Client: The target is the PKD domain-containing protein from an unclassified Acidobacteriota.
Target sequence: MVPTPTWTPTPTPTPTRTATPSILTASFAVSSAAPYVGGAVQFTDTSAGVPRSWQWTFGDGASSTDRNPTHAYALRGAYTVTLRVGNATTTSQAIRTITVGARARRHLRRR
Starting binder, our first template: DDEEEEARRLYREFMRDLMRTQRSFMRIMRSMFEQNPNGNFSEQDLQFMREQMRAYLEDTADLFEEFFEDLAAQ

Modelled complex:
């Protein structure tokens, strides 16, 4: 017979350090807002609240559900990147533009 | 040997980049038509699609040009 352990800590309801209400506010950072074609961009979730899901669209028809994806654009142009985050009750969205330049010439890439 | 290996590397890199460029263009076009299955594109949508076609042609030309330059320098 396994007693209910009194030492399974009932979590002391307490660290009251700012248990922030789960107000979900989408936000993200990019490693470059002006990459060249073929240059990988790190997208990093910086959302407030406690997101449980991530949906990225990169503006070039690609998408990801990773929290912190990398993505490389294969065609120059301006793209609207969208992060949608969700939890059990709400969703939130953040949008940013990435401007992708032509692929660097070999000489420029290797200097 | 080393020269043959370099030529194969150049070809693989060129083909990879060319295919990525083509797939990106096709993915963008497919996404536009999926979002507008009735074909009722706005003027802004048509402008975006035109810009993407131009970018595709320019990026593709740049890839071919660089590949030929690399082959000549091999």
Both the structures and the shifts in binding discussed here are computed by a model that scores predicted interfaces; none of them is measured.
The first variant carries one swap, E58R. Glu58 lies in the binder's helix 2 and forms a salt bridge with the target's Arg76. What happens when its charge is reversed?

Consultant: Predicted binding is essentially unchanged, so the template stays as it is. Arg58 still lies against the target's Arg76, but now as a like charge, and the binder's Leu63 loses its contact with the target's Arg103. That looks unfavorable on paper. A likely reason it costs so little is that the binder's Asp59 and Asp62 also pair with Arg76 in the template.

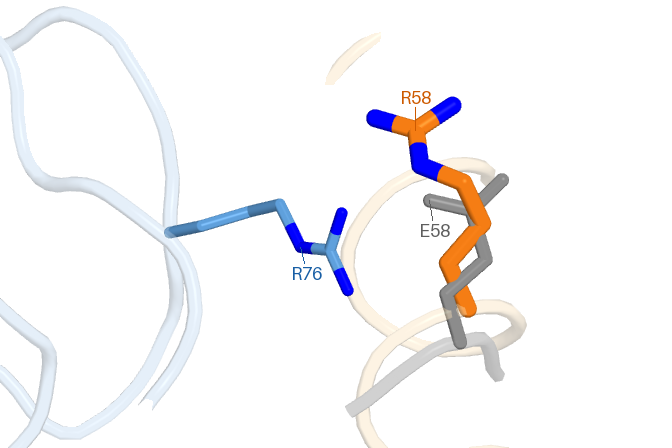
Close-up of E58R beside the target's Arg76, with the old side chain in gray, the new one in orange and the target's residue in blue. Each close-up shows one of several predicted models, with close polar atoms joined by dashes; some don't hold up in repeat predictions, and the text doesn't count them.

Client: Next come two swaps together, S24G and E66D. Ser24, in helix 1, rests against the target's Ala74. Glu66, in helix 2, forms a salt bridge with the target's Arg103. What do a smaller residue and a shorter acid do?

Consultant: The pair is predicted to strengthen binding, and it becomes the new template. Gly24 keeps only a light touch on the target's Ala74 and Leu75. Asp66 now pairs with Arg105 instead of Arg103 and also contacts His107. Nearby, the binder's Gln52 gains contact with the target's Tyr79, Asp62 with Arg105 and Glu69 with His107, while Ala55 lets go of Leu75. Position 66 probably still works because it keeps its negative charge among arginines, but the two swaps can't be credited separately.

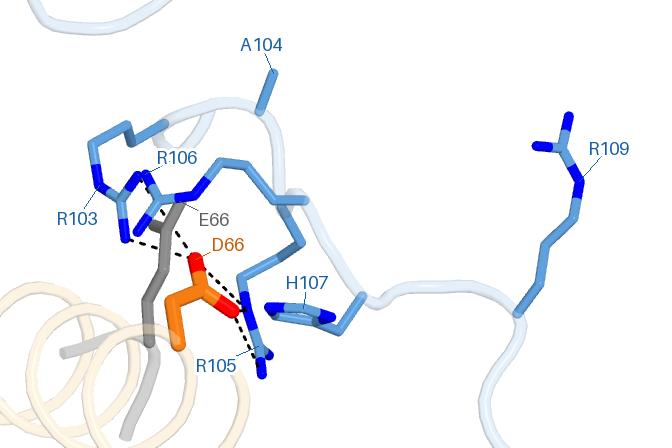
Close-up of E66D with the target's Arg103, Ala104, Arg105, Arg106, His107 and Arg109.

Client: Now E43P, alone. Glu43 sits near the start of helix 2 and has no steady contact with the target. Does proline matter there?

Consultant: The predicted effect is neutral, and the template is kept. Pro43 doesn't touch the target either, so the interface has little reason to respond. Proline is often tolerated in the first turn of a helix, which may be why the fold doesn't seem to suffer.

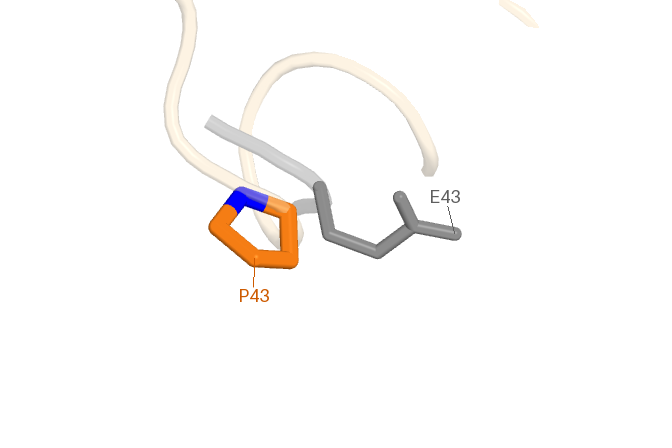
Close-up of E43P, where no target residue is close enough to be drawn.

Client: The next variant has three swaps: R27E, D66N and D70N. Arg27, in helix 1, forms a salt bridge with the target's Asp60, hydrogen-bonds to that residue's backbone and lies over Gly61 and Ala62. Asp66 pairs with Arg105 and contacts His107. Asp70, near the end of helix 2, pairs with Arg106 and hydrogen-bonds to His107. What becomes of them?

Consultant: The variant is expected to be a much weaker binder, and the template stands. The model finds no placement it trusts, so there are no new contacts to read. The likely trouble is charge: Glu27 would meet the target's Asp60 as a like charge, and the two asparagines can't form salt bridges with arginines. How much each swap contributes is unknown.

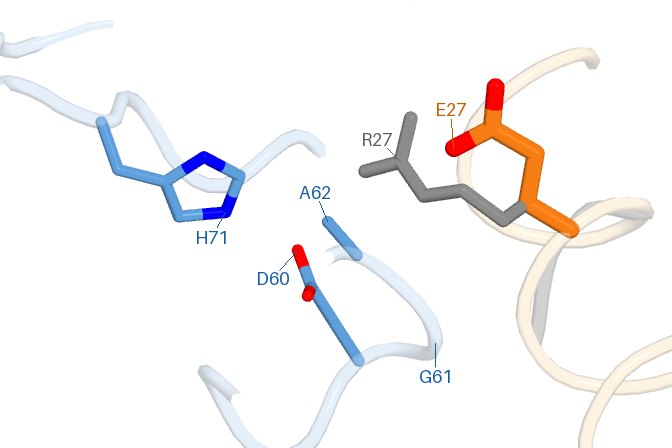
Close-up of R27E, with the variant laid onto the earlier design's pose, near the target's Asp60, Gly61, Ala62 and His71.

Client: Then E58Q, E65M and D66R, all in helix 2. In the template, Glu58 pairs with and lies against the target's Arg76, Glu65 pairs with Arg105, and Asp66 pairs with Arg105 and touches His107. Can the helix give up three acids?

Consultant: Predicted binding is weaker, and the template doesn't change. The binder also settles in a different pose. Gln58 and Met65 have no steady target contact, while Arg66 reaches another patch, hydrogen-bonding to the backbone of the target's Ala34, Pro35 and Thr99 and resting on Ala34 and Tyr36. Putting a positive charge where the target is rich in arginine probably disfavors the original pose, though the three swaps aren't separated.

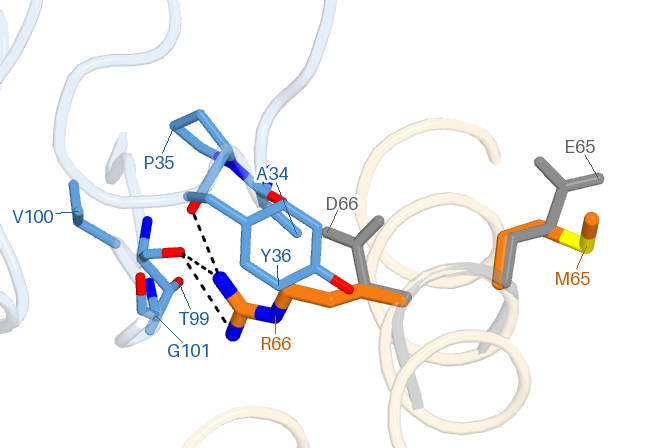
Close-up of D66R and E65M, with the old binder laid onto the new pose, near the target's Ala34, Pro35, Tyr36, Thr99, Val100 and Gly101.

Client: Another trio: E58Y, D59Y and E65D. Glu58 and Asp59 both pair with and touch the target's Arg76, and Asp59 also hydrogen-bonds to its backbone. Glu65 pairs with Arg105. How do two aromatics and a shorter acid fare?

Consultant: The modelled interface deteriorates badly, so the template remains. Tyr58 and Asp65 have no steady contact, and Tyr59 turns to the target's Val37. Around them, the binder's Ala55 and Asp62 lose Arg76, and Leu63 loses Arg103. A plausible reason is that neutral tyrosines can't replace the acids' salt bridges to Arg76, but the blame can't be divided among the three.

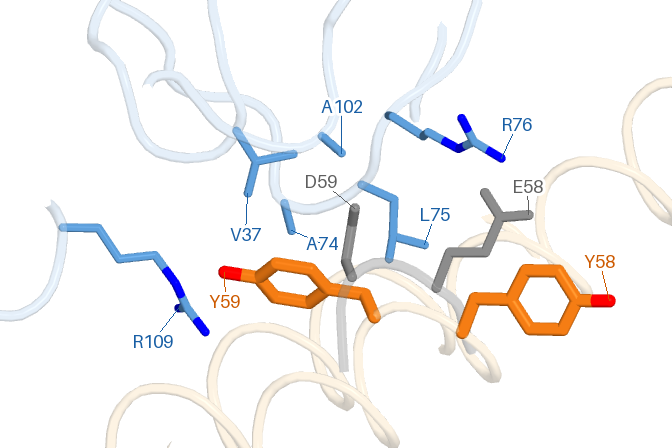
Close-up of D59Y and E58Y with the target's Val37, Ala74, Leu75, Arg76, Ala102 and Arg109.

Client: Back to helix 1 for T21I, a single swap. Thr21 makes only light contact with the target's Ala74 and Leu75. Is a larger, greasier side chain useful here?

Consultant: It is predicted to weaken binding, and the template is retained. Ile21 makes the same light contact with the same two residues, so the contacts don't explain the loss. Because the swap is alone, though, the effect belongs to it.

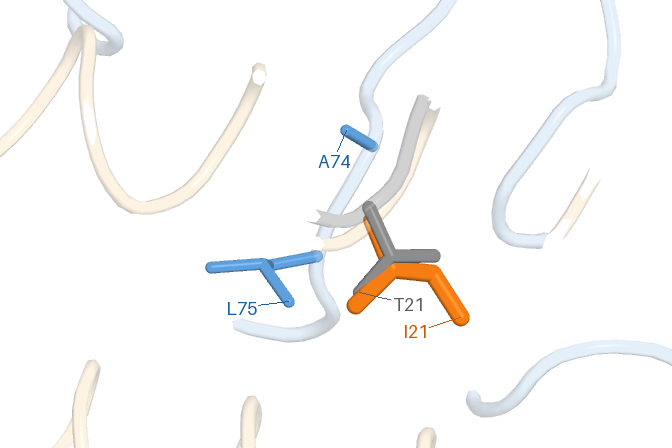
Close-up of T21I beside the target's Ala74 and Leu75.

Client: Three swaps in helix 2 follow: A55I, L63E and E65K. Ala55 sits against the target's Arg76, Leu63 against Arg103, and Glu65 pairs with Arg105. What does the model make of them?

Consultant: This is expected to be a far weaker binder, and the template holds. Ile55 does reach both Leu75 and Arg76, but Glu63 only grazes Arg105 and Lys65 has no steady contact. The binder's Arg27 and Asp59 lose hydrogen bonds to the backbone of the target's Asp60 and Arg76, and Gln52 loses its packing against Tyr79. Lysine at 65 probably hurts by bringing positive charge toward Arg105, but the swaps can't be told apart.

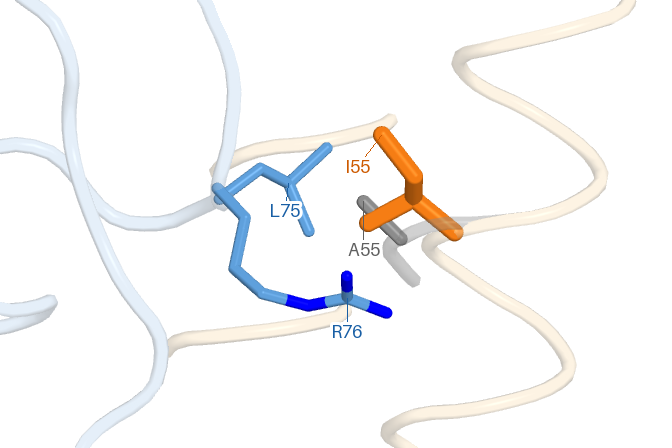
Close-up of A55I beside the target's Leu75 and Arg76.

Client: Now E58L, D66E and D70N together. Glu58 pairs with and touches the target's Arg76. Asp66 pairs with Arg105 and touches His107. Asp70 pairs with Arg106 and hydrogen-bonds to His107. Which way does this go?

Consultant: The modelled interface improves, and this variant becomes the template. Leu58 still lies against Arg76. Glu66 pairs with Arg103, contacts Arg105 and hydrogen-bonds to the backbone of Arg106, while Asn70 only skims Arg106, His107 and Leu108. In helix 1, the binder's Asp17 gains salt bridges to Arg103 and Arg106, though Arg16 now sits near Arg106 as a like charge. Asp62 loses Arg105, and Glu69 loses His107. The longer acid at 66 may help by reaching more of the arginine-rich strip, but the credit is shared.

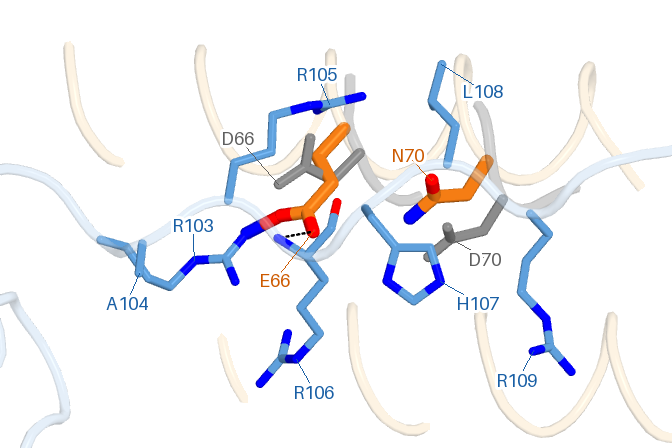
Close-up of D66E and D70N with the target's Arg103, Ala104, Arg105, Arg106, His107, Leu108 and Arg109.

Client: E6M is next, on its own. Glu6, early in helix 1, has no steady target contact. Does a hydrophobic side chain find something?

Consultant: It finds a contact, but predicted binding stays level and the template is unchanged. Met6 rests on the target's Leu108, and the binder's Asn70 also touches Leu108 and hydrogen-bonds to its backbone. The contacts alone don't show why these additions bring no gain.

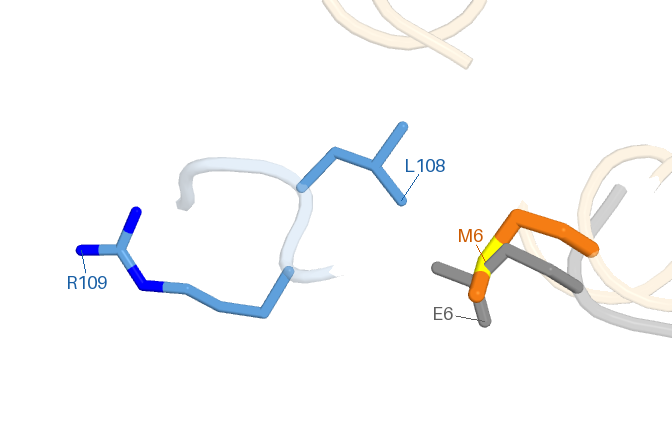
Close-up of E6M beside the target's Leu108 and Arg109.

Client: Then E66K with A73G. Glu66 pairs with the target's Arg103, touches Arg105 and hydrogen-bonds to the backbone of Arg106. Ala73, near the end of helix 2, lightly touches Arg109 and Arg111. What follows?

Consultant: The predicted effect is strongly negative, and the template stays. The model can't place this variant with confidence, so no new contacts can be described. The likeliest reason is Lys66, a positive charge facing several arginines, although A73G comes along with it.

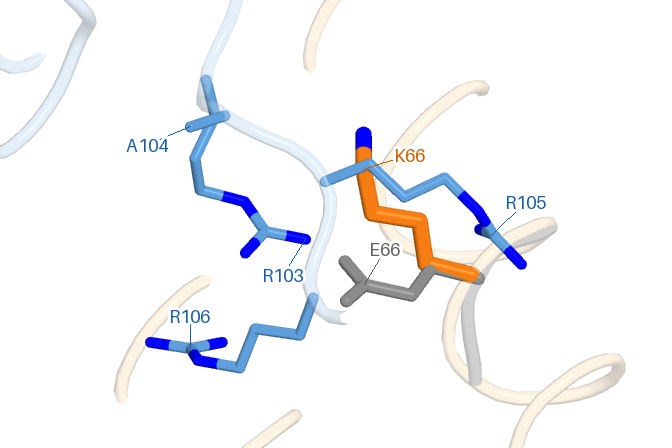
Close-up of E66K, with the variant laid onto the earlier design's pose, near the target's Arg103, Ala104, Arg105 and Arg106.

Client: Next, D59Y, E69W and A73E. Asp59 pairs with the target's Arg76, touches it and hydrogen-bonds to its backbone. Glu69 pairs with Arg105, and Ala73 has its light touch on Arg109 and Arg111. Do two aromatics and a new acid work?

Consultant: Predicted binding is much weaker, and the template is untouched. Again, no reliable pose emerges. Two acids that pair with arginines give way to neutral aromatics, which probably outweighs the acid added at 73. The variant doesn't show which swap matters most.

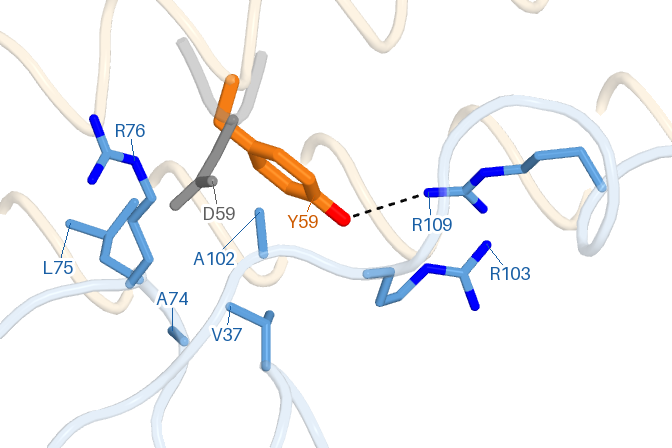
Close-up of D59Y with the target's Val37, Ala74, Leu75, Arg76, Ala102, Arg103 and Arg109.

Client: Three swaps in helix 1: R9Y, I28R and S31Y. Arg9 has no steady contact, Ile28 lies against the target's Asp60, and Ser31 just touches Gly61. Do larger side chains gain ground?

Consultant: They gain contacts, yet the variant is predicted to weaken binding greatly, and the template is kept. Tyr9 covers the target's Arg109 and Arg110, Arg28 touches Asp60 and hydrogen-bonds to the backbone of Gly59, and Tyr31 rests on Gly61. The binder's Glu5 also pairs with Arg110, and Glu6 touches Arg109. In exchange, Arg27 loses its hydrogen bond to Asp60's backbone and Gln52 loses its hydrogen bond to Tyr79. The bulkier side chains may disturb those established contacts.

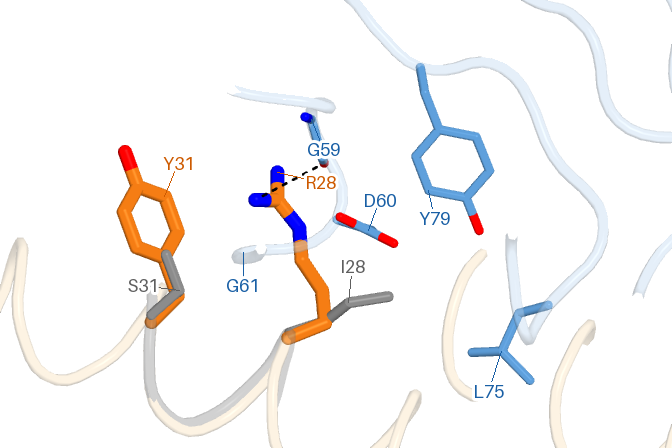
Close-up of I28R and S31Y with the target's Gly59, Asp60, Gly61, Leu75 and Tyr79.

Client: E6Y and A55D come as a pair. Glu6 has no steady contact, and Ala55 sits against the target's Arg76. What is the result?

Consultant: It is expected to be a weaker binder, so the template remains. Tyr6 touches the target's Leu108, Arg109 and Arg110 and hydrogen-bonds to Leu108's backbone. Asp55 still meets Arg76. The binder's Arg9 hydrogen-bonds to Arg109's backbone, Leu10 reaches Leu108, and Leu58's backbone hydrogen-bonds to Arg76. The only listed loss is Gln52's packing against Tyr79, so the contacts don't account for the outcome.

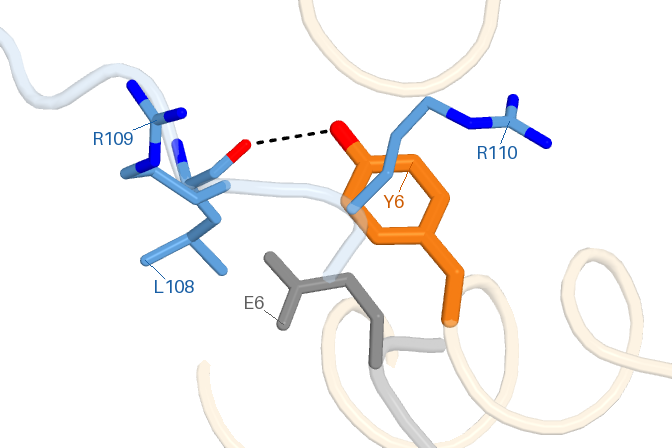
Close-up of E6Y beside the target's Leu108, Arg109 and Arg110.

Client: Now T21V and I28Y. Thr21 lightly touches the target's Ala74 and Leu75, and Ile28 lies against Asp60. Do these suit helix 1 better?

Consultant: The modelled interface deteriorates, and the template stands. Val21 sits more firmly against Leu75, and Tyr28 still covers Asp60, but the binder's Asp17 loses its salt bridge to Arg106. That lost charge pair may contribute, though neither swap can be singled out.

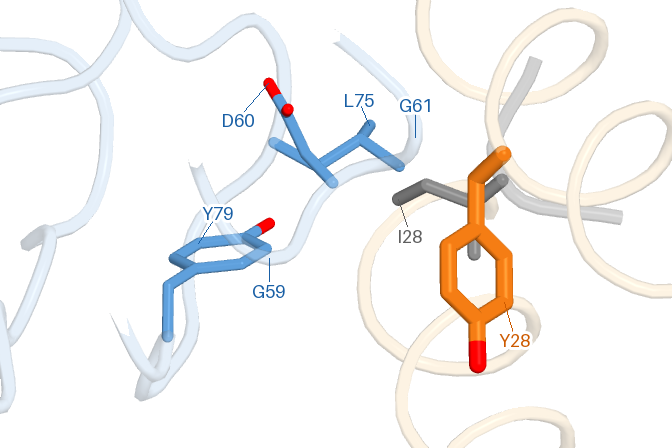
Close-up of I28Y with the target's Gly59, Asp60, Gly61, Leu75 and Tyr79.

Client: And D59Q, alone? Asp59 pairs with the target's Arg76, touches it and hydrogen-bonds to its backbone.

Consultant: This swap is predicted to strengthen binding, and the variant becomes the template. Gln59 hydrogen-bonds to the backbone of the target's Ala74 and rests on Leu75 and Arg103. The binder's Gln52 now hydrogen-bonds to Arg76's backbone, and Asp62 trades Arg76 for salt bridges to Arg103 and Arg105. Asp17 loses Arg103, and Leu58 loses Arg76. Glutamine probably works because it is neutral yet still polar enough to hydrogen-bond.

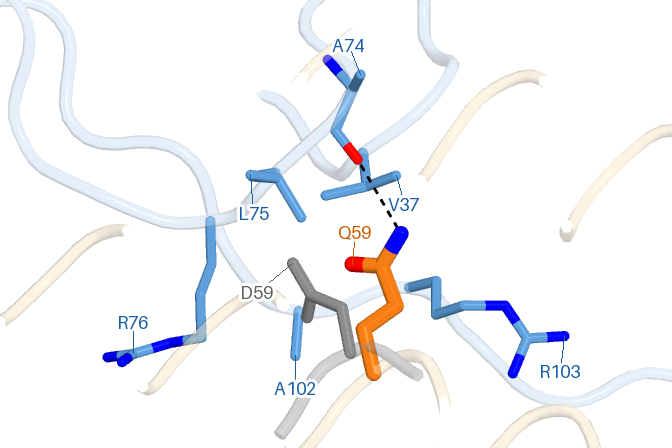
Close-up of D59Q with the target's Val37, Ala74, Leu75, Arg76, Ala102 and Arg103.

Client: Where does that leave the design?

Consultant: That last template is the best overall, and it is predicted to bind far more strongly than the starting binder. It differs from the start by S24G, E58L, D59Q and D70N; position 66 is back to Glu.
Final binder: DDEEEEARRLYREFMRDLMRTQRGFMRIMRSMFEQNPNGNFSEQDLQFMREQMRAYLLQTADLFEEFFENLAAQ

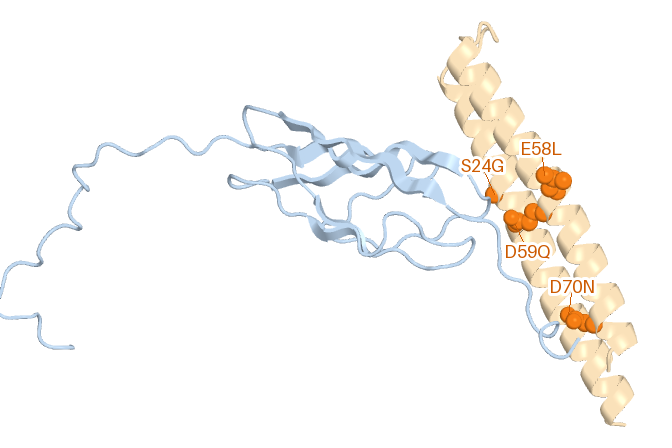
The whole final complex, with the target in pale blue, the binder in pale orange and the side chains that differ from the start as orange spheres.

Client: So what does this target want from a binder?

Consultant: The predictions favor an acidic helix 2 facing the target's arginines. Glu65, Glu66 and Glu69 pair with Arg103 or Arg105, and Asp62 with both. At 66, Glu and Asp both appear in improved variants, while Asn, Arg and Lys appear only in weakened ones, always alongside other swaps. At 65, Met, Asp and Lys also appear only in weakened groups.

Not every acid is needed. Position 59 favors Gln on direct evidence, while Tyr there belongs to two much weaker groups. Position 58 tolerates Arg and accepts Leu within an improved trio. Asn70 appears in one improved trio and one much weaker one, so its own effect is open, as is that of Gly24.

On helix 1, keep Arg27 for the target's Asp60, and Ile28 beside it. Keep Thr21 too: Ile alone weakens predicted binding there. Small Ala55, Leu63 against Arg103, and Gln52 near Tyr79 also look worth preserving, though the evidence comes from grouped swaps or from contacts alone.

Avoid positive charge facing the arginine strip, a negative charge at 27, and bulk added merely to gain contacts. Several variants touch more of the target and are still predicted to bind no better, or worse.